The surface that the binder comes to cover spans helices, strands and loops of a LysR family transcriptional regulator from Mitsuaria sp. TWR114, and mixes aliphatic side chains with polar and charged ones. The binder is a nanobody, numbered sequentially along its chain and not by an antibody scheme. Every structure and every effect on binding described here is computed, not measured.

The target sequence is MSLRHARVLLALRDTGNISAAADLLHVTQPAVSKTLAELEQGLGQTLFVRRGRNMQPTPLGRRLLVLAGKLDADLQRPPAMSPRWCAARPARCASVRPTQRSHACCPSRSPR

The starting nanobody is EVQLVESGGGLVQAGGSLRLSCVASGITISDYYMAWYRQPPGNERDWVATIYDTNIYYADSVKGRFTVSRDNAKNTLYLQMNSLEPEDTATYYCWDRNNDIWGQGTLVTVSS

Folding the sequences together gives this model.
């Protein structure tokens, strides 16, 4: 499990959905989904499922979150809110016109 | 635009079988992380199964009775439900995980 994978797991735990995790990490929703799918495919099991409004970890997901937390703490890195190239978009890439897509956070990439 | 349409629901007796279909448009279903959920009357939606590429995961309550499959030529996701029980009565939804898009649902009623 890489640091990138660990940070995606922790962001999903903290936010409960792919859109909010992508915002927290300053990446796209497909990037979060793909990272999660890579882990699940490699393990042959689902790590998060949607329950009500939020995604929740499966039993295996909870075990991996323990490991992810240890990996993140050992590196003493802030949560993945440090990168500035995604420019802290407090919530609404949707309110920003997609014309500057270099920082777009996805709602404009959701259904046309 | 992304759209999902479920069909195949109906009334069936306990022990019977039913196959649900989810026809997608606006996406290529083989490239997406998709799931089946169900909402029993008066209850919240519960996860049933997830498919991504060749990986398929099931909730414990349906494992061994339900099978997910995909027909890429028809851009359709299937849920084969065998050995149905009255507790399987619900509206069944397909869900596109990446875009957070739901179909309108198809009602399955299992009589005792």
């Amino acid at each position: 499990m890489s640091l990138r994978h660990a940070r995606v797991l922790l962001a999903l735990r903290d936010t409960g959905n792919i859109s909010a995790a992508a915002d927290l990490l300053h990446v796209t929703q497909p990037a979060v989904s793909k990272t999660l799918a890579e882990l699940e495919q490699g393990l042959g099991q689902t790590l998060f499922v949607r329950r009500g409004r939020n995604m929740q970890p499966t039993p295996l997901g909870r075990r991996l979150l323990v490991l992810a937390g240890k990996l993140d703490a050992d590196l003493q890195r802030p949560p993945a809110m440090s990168p500035r190239w995604c420019a802290a978009r407090p919530a609404r890439c949707a309110s920003v016109r997609p014309t500057q897509r270099s920082h777009a956070c996805c709602p404009s990439r959701s259904p046309r | 635009e992304v759209q999902l349409v479920e069909s195949g629901g109906g009334l069936v007796q306990a022990g019977g079988s039913l196959r649900l279909s989810c026809v997608a448009s606006g996406i290529t279903i083989s490239d997406y992380y998709m799931a089946w959920y169900r909402q029993p009357p008066g209850n919240e939606r519960d996860w049933v199964a997830t498919i991504y590429d060749t990986n398929i995961y099931y909730a414990d309550s349906v494992k061994g009775r339900f099978t997910v499959s995909r027909d890429n030529a028809k851009n359709t996701l299937y849920l084969q439900m065998n050995s149905l029980e009255p507790e399987d009565t619900a509206t069944y939804y397909c869900w596109d995980r990446n875009n957070d898009i739901w179909g309108q649902g198809t009602l399955v009623t299992v009589s005792s």

Each step mutates the template, the best design so far. The first template is the starting nanobody, which has no reliable placement on the target.

The complex bearing Y33→P, in CDR1, is likely looser than the starting one. Proline removes an aromatic ring and constrains the backbone, but neither design is placed well enough for contacts to explain the loss.

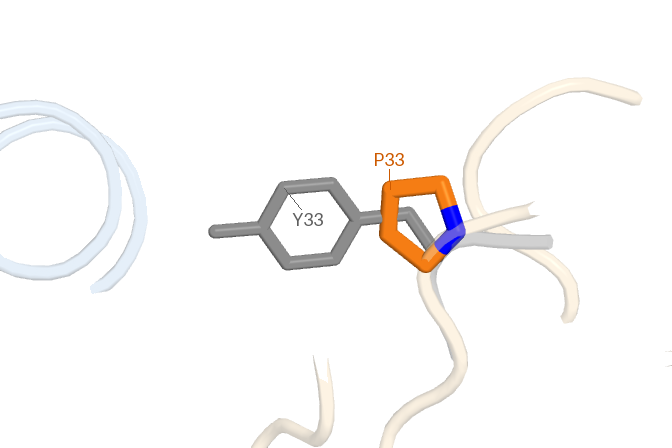
Y33→P, with the old binder laid onto the new pose and no target residue near enough to draw; close-ups show old side chains gray, new ones orange and target residues blue. Only one of the repeated predictions is pictured each time, with dashes for its possible hydrogen bonds; a bond that most other predictions lack is treated as absent in the text.

In silico, the affinity of the CDR3 variant D100→E declines. The charge is kept on a longer side chain, and the binding mode remains uncertain.

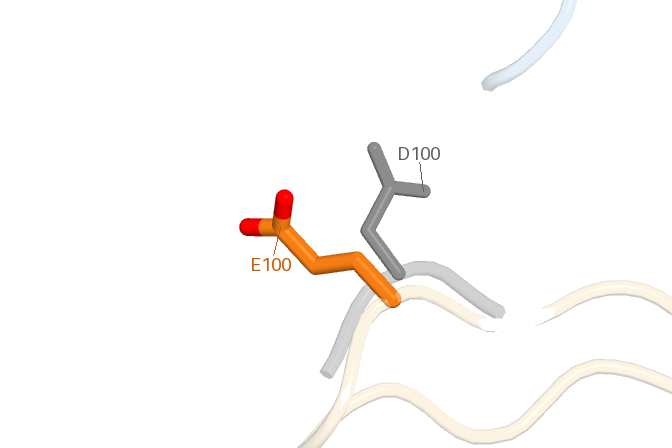
D100→E, with the old binder laid onto the new pose and no target residue in range.

D100→G yields a binder predicted to grip less firmly than the template. Glycine removes the carboxylate and frees the backbone, but again there is no trustworthy interface to interpret.

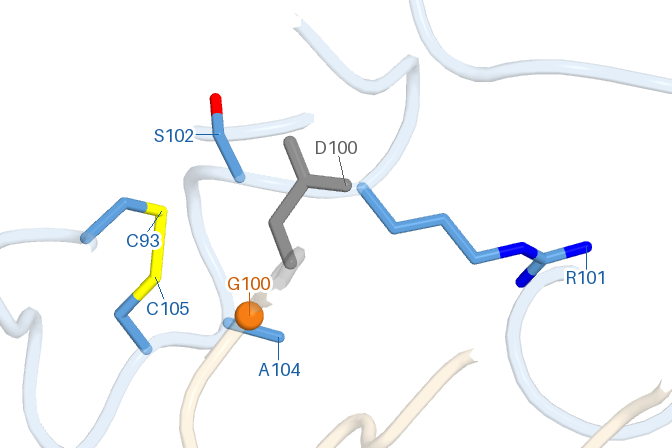
D100→G, with the old binder laid onto the new pose, near target C93, R101 and C105.

The R97→M form, altered in CDR3, is predicted to grip more tightly and becomes the template. A defined complex now emerges, with M97 lying against target I18, S33, L36 and M55. This largely nonpolar patch plausibly accepts a flexible thioether more readily than a charged guanidinium.

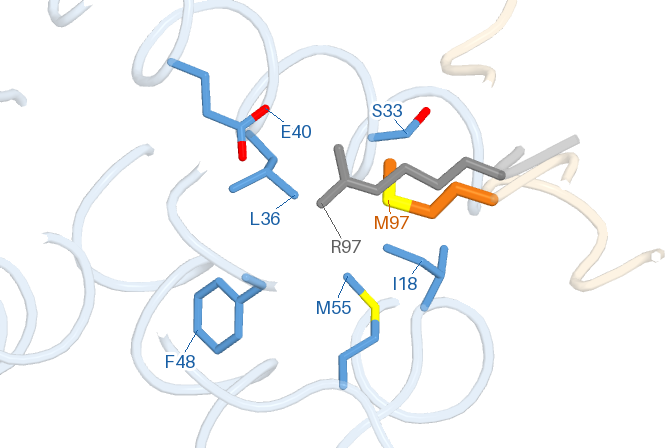
R97→M among target I18, S33, L36 and M55.

With Y33→N, N99→Q and D100→Y together, the complex is likely far looser. In the template, Y33 rests on target A37 and E40 and hydrogen-bonds to E40 and T46, while binder D100 forms a salt bridge with target R50. Binder N99 has no steady partner. The variant cannot be placed reliably, perhaps because it gives up both ring and charge.

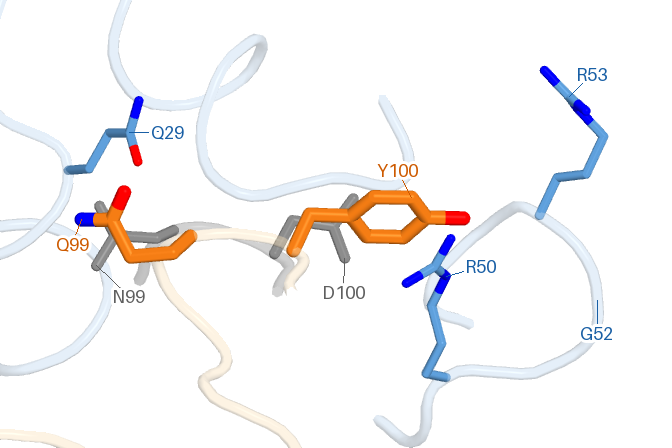
D100→Y and N99→Q laid onto the template's pose, near target Q29, R50 and R53.

The computed affinity of the CDR2 variant Y57→K falls steeply. The tyrosine lies across target E40, Q41 and G44 and hydrogen-bonds to the Q41 backbone, whereas lysine leaves no settled complex. Despite the nearby glutamate, a positive charge seems a poor substitute for a broad ring.

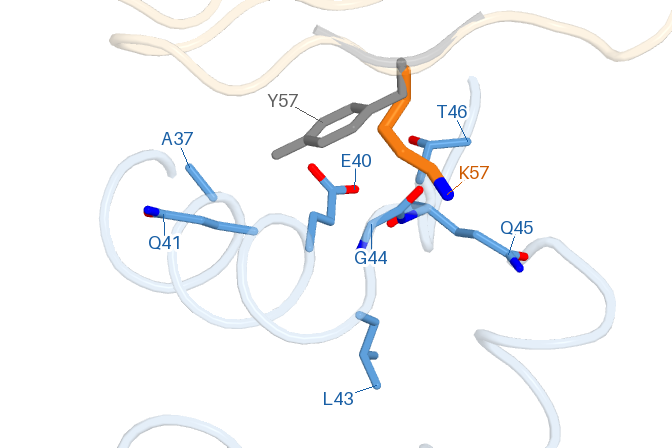
Y57→K laid onto the template's pose, beside target E40, Q41 and G44.

Combining Y57→R, M97→K and N98→S yields a binder expected to grip far less firmly. Cations replace both the CDR2 ring and the methionine in the nonpolar patch, and the asparagine that hydrogen-bonds to target S33 gives way to a shorter residue. Any of these could account for the loss of a defined pose.

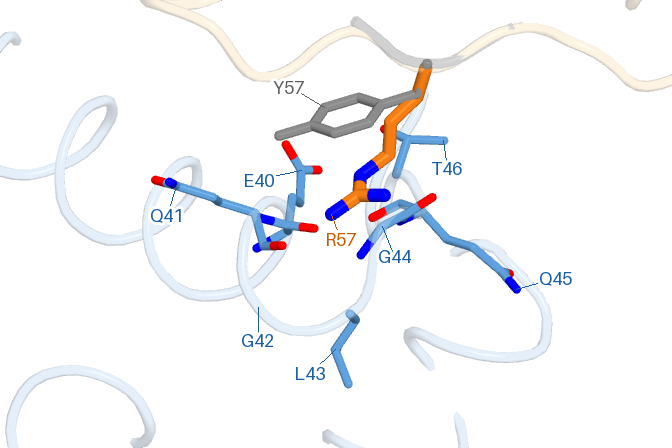
Y57→R laid onto the template's pose, near target E40, Q41 and T46.

The form carrying Y52→D, N98→M and D100→K is modelled as gripping much less tightly, and its position becomes uncertain. It lacks the CDR2 ring that meets target K34 and A37 and the amide that bonds to target S33. It also reverses the charge facing target R50, which may turn attraction into repulsion.

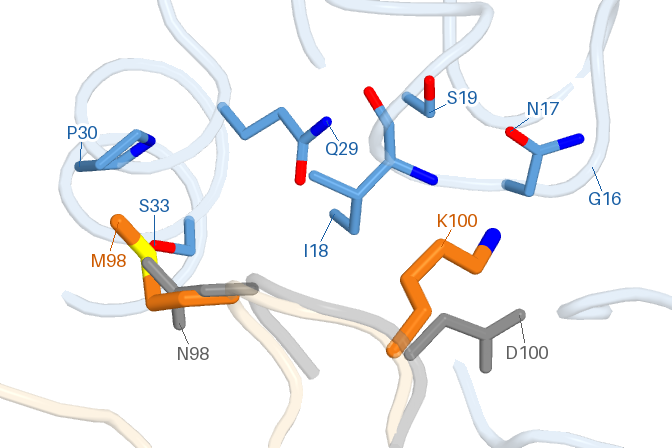
N98→M and D100→K laid onto the template's pose, near target N17, I18, Q29 and S33.

The complex bearing W95→F, in CDR3, is likely far tighter, and this design becomes the template. Tryptophan touches target R50 and M55, while the smaller phenylalanine keeps only R50. Elsewhere, binder Y33 gains contact with target I18 and S33 and a hydrogen bond to the A37 backbone. Binder M97 leaves target S33 and L36, and binder D46 loses a salt bridge to target R51. The benefit may therefore come from a reseating of the interface more than from the new ring's own contacts.

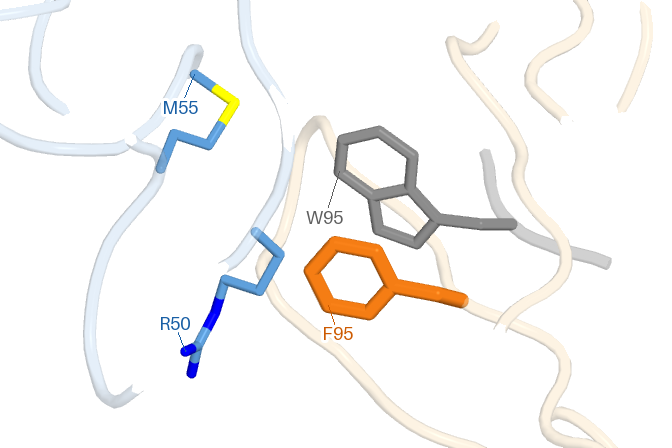
W95→F beside target R50 and M55.

In silico, affinity drops sharply with N55→I, F95→W and M97→E, and no dependable pose remains. Binder N55, in CDR2, only grazes target A37 and Q41 in the template. Undoing the previous gain or setting a carboxylate against target M55 looks costlier, though the effects cannot be separated.

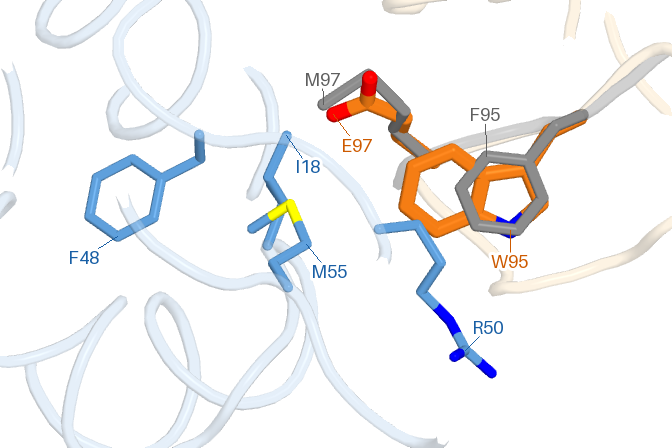
M97→E and F95→W laid onto the template's pose, near target I18, R50 and M55.

M97→L yields a binder predicted to hold less firmly. Methionine sits against target M55, whereas leucine only brushes M55 and I18. Nonpolar character alone appears insufficient, and the reach of an unbranched chain may matter.

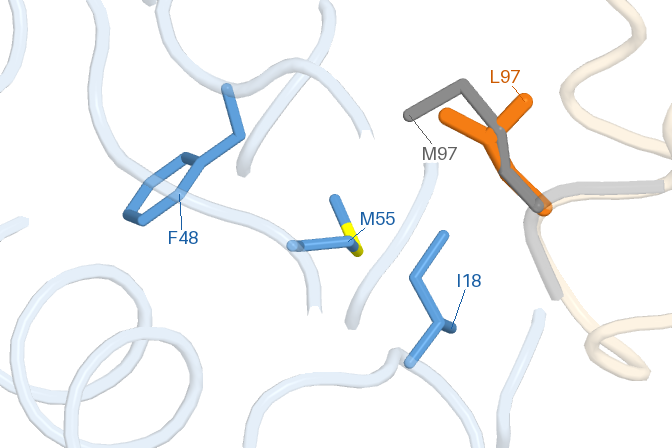
M97→L near target I18, F48 and M55.

The form with Y32→F, Y57→F and N98→P is expected to grip less tightly. In the template, N98 touches target I18, pairs backbone to backbone with S19, and hydrogen-bonds to Q29 and S33. Proline keeps the I18 contact and a bond to S19 but loses the other two bonds. Binder F57 lacks the tyrosine's bonds to the backbone of target E40 and Q41, and binder residue 32, in CDR1, loses a faint contact with target Q29. A new bond from binder N55 to target Q41 apparently does not compensate.

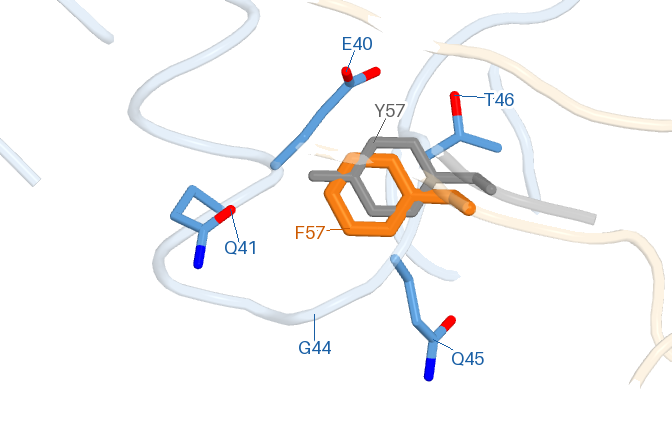
Y57→F beside target E40, Q41, G44 and Q45.

With Y57→L alone, the complex is likely looser. Leucine still covers target E40, G44, Q45 and T46 but makes neither backbone hydrogen bond. Binder Y33 also loses its packing against target E40 and its bond to A37, so the cost may extend beyond the mutated site.

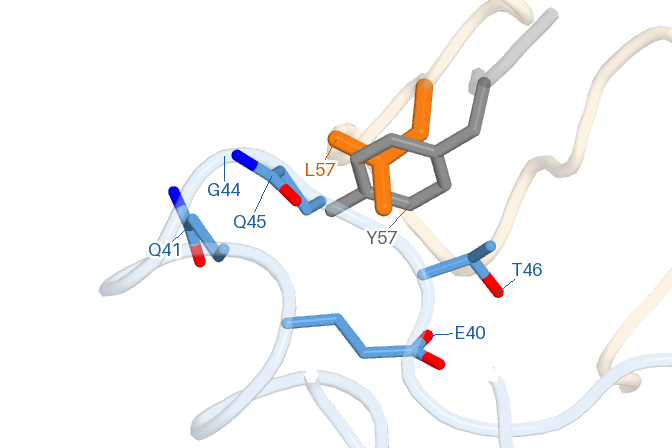
Y57→L against target E40, G44, Q45 and T46.

Computed affinity declines greatly for the variant with T54→D, M97→E and N98→S. Binder E97 trades contact with target M55 for a salt bridge to R50, and binder S98 merely touches target Q29 in place of the asparagine's network. Binder position 54, in CDR2, has no steady partner either way. The new ion pair seems not to repay the lost packing and hydrogen bonds.

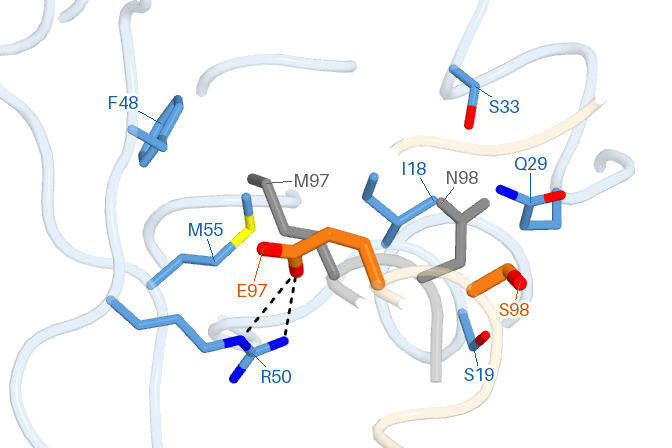
N98→S and M97→E among target I18, Q29, R50 and M55.

N55→G, N99→Q and D100→S yield a binder predicted to grip far less firmly, with no well-defined placement. Both asparagines make only glancing contacts in the template, so the loss of the salt bridge from D100 to target R50 is the readiest explanation, though this step does not isolate it.

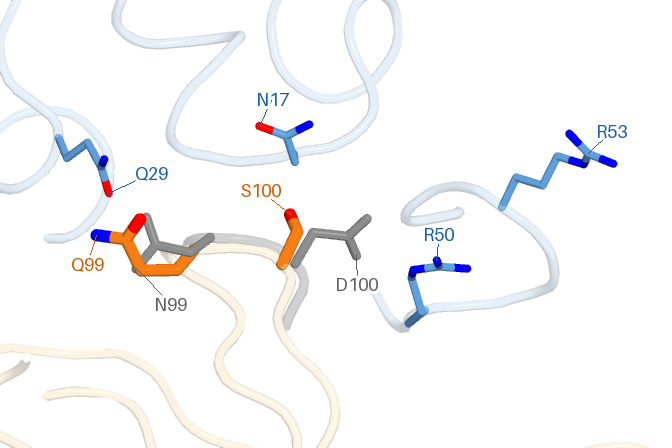
D100→S and N99→Q laid onto the template's pose, near target N17, Q29 and R50.

The form bearing T54→D, F95→W and N98→D is modelled as holding much less tightly, and its pose is unreliable. Aspartate has the shape of asparagine but cannot donate side-chain hydrogen bonds, which could matter beside target Q29 and S33. The other two mutations may contribute.

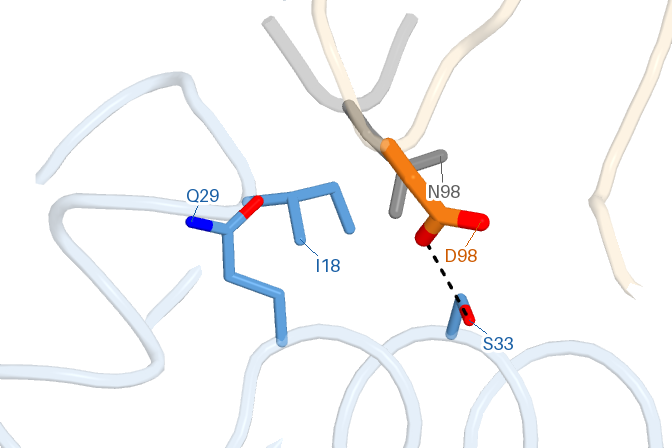
N98→D near target I18, Q29 and S33.

The complex bearing Y32→N, Y57→F and F95→W is likely tighter, and all three mutations pass into the template. Binder F57 covers target E40, G44, Q45 and T46 without the tyrosine's hydrogen bonds, binder W95 regains target M55 alongside R50, and N32 has no steady partner. Elsewhere, binder N55 bonds to the backbone of target A37, M97 pairs backbone to backbone with target I18, and D100 meets target N17. Both F57 and the return to W95 appear in earlier losing combinations, so their value may depend on context, and no single mutation can be credited.

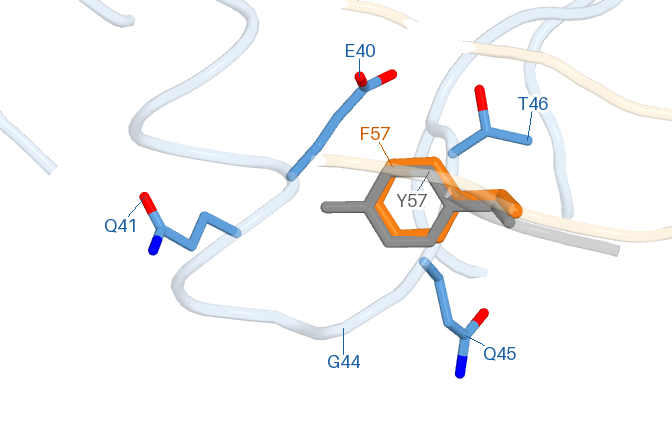
Y57→F against target E40, G44, Q45 and T46.

In silico, the N98→H variant's affinity declines relative to this template. Histidine keeps the contact with target I18 and the bond to S33, and adds contact with P30, but loses the bonds to S19 and Q29. Binder Y52 and M97 gain contacts while binder Y33 withdraws from target I18 and A37, suggesting that the bulkier ring shifts the fit.

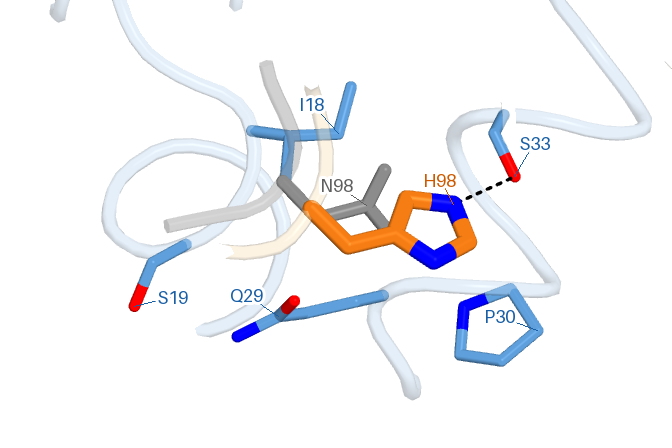
N98→H among target I18, S19, Q29, P30 and S33.

The best design overall carries Y32→N, Y57→F and R97→M, with tryptophan restored at position 95. Its modelled interface is confident, and it is predicted to bind far better than the start.

Its sequence is EVQLVESGGGLVQAGGSLRLSCVASGITISDNYMAWYRQPPGNERDWVATIYDTNIFYADSVKGRFTVSRDNAKNTLYLQMNSLEPEDTATYYCWDMNNDIWGQGTLVTVSS

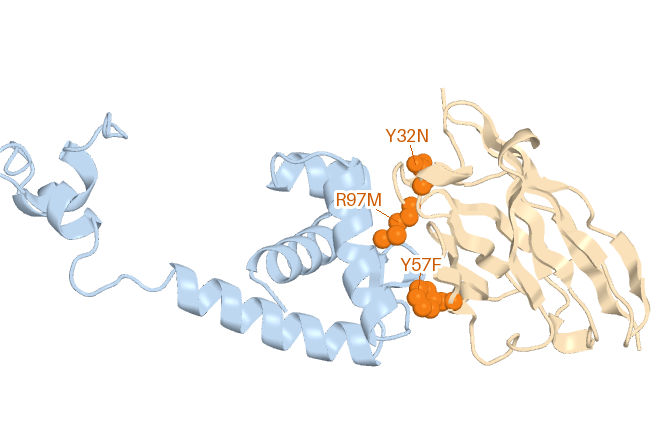
The final complex, with the target pale blue, the binder pale orange and side chains that differ from the start as orange spheres.

Against this target, the predictions favor a CDR3 that combines three kinds of chemistry: a flexible nonpolar methionine at 97 for target I18 and M55, a compact asparagine at 98 for hydrogen bonds with target S19, Q29 and S33, and an aspartate at 100 for target R50. That arginine is also flanked by binder aromatics, namely framework Y37 and W102 and residue 95, where phenylalanine or tryptophan serves according to context. Binder Y33 and Y52 cover the helical surface around target S33 and A37, and framework W47 meets target T46 and V49. Binder position 57 does best with an aromatic ring over target E40 and the G44 to T46 loop, its hydroxyl being dispensable in at least one setting.

The predictions disfavor charge or branching at 97, a cation or leucine at 57, and histidine at 98. Other replacements of N98, and removal of the aspartate once it pairs with target R50, also fare poorly, although that evidence comes from combined mutations.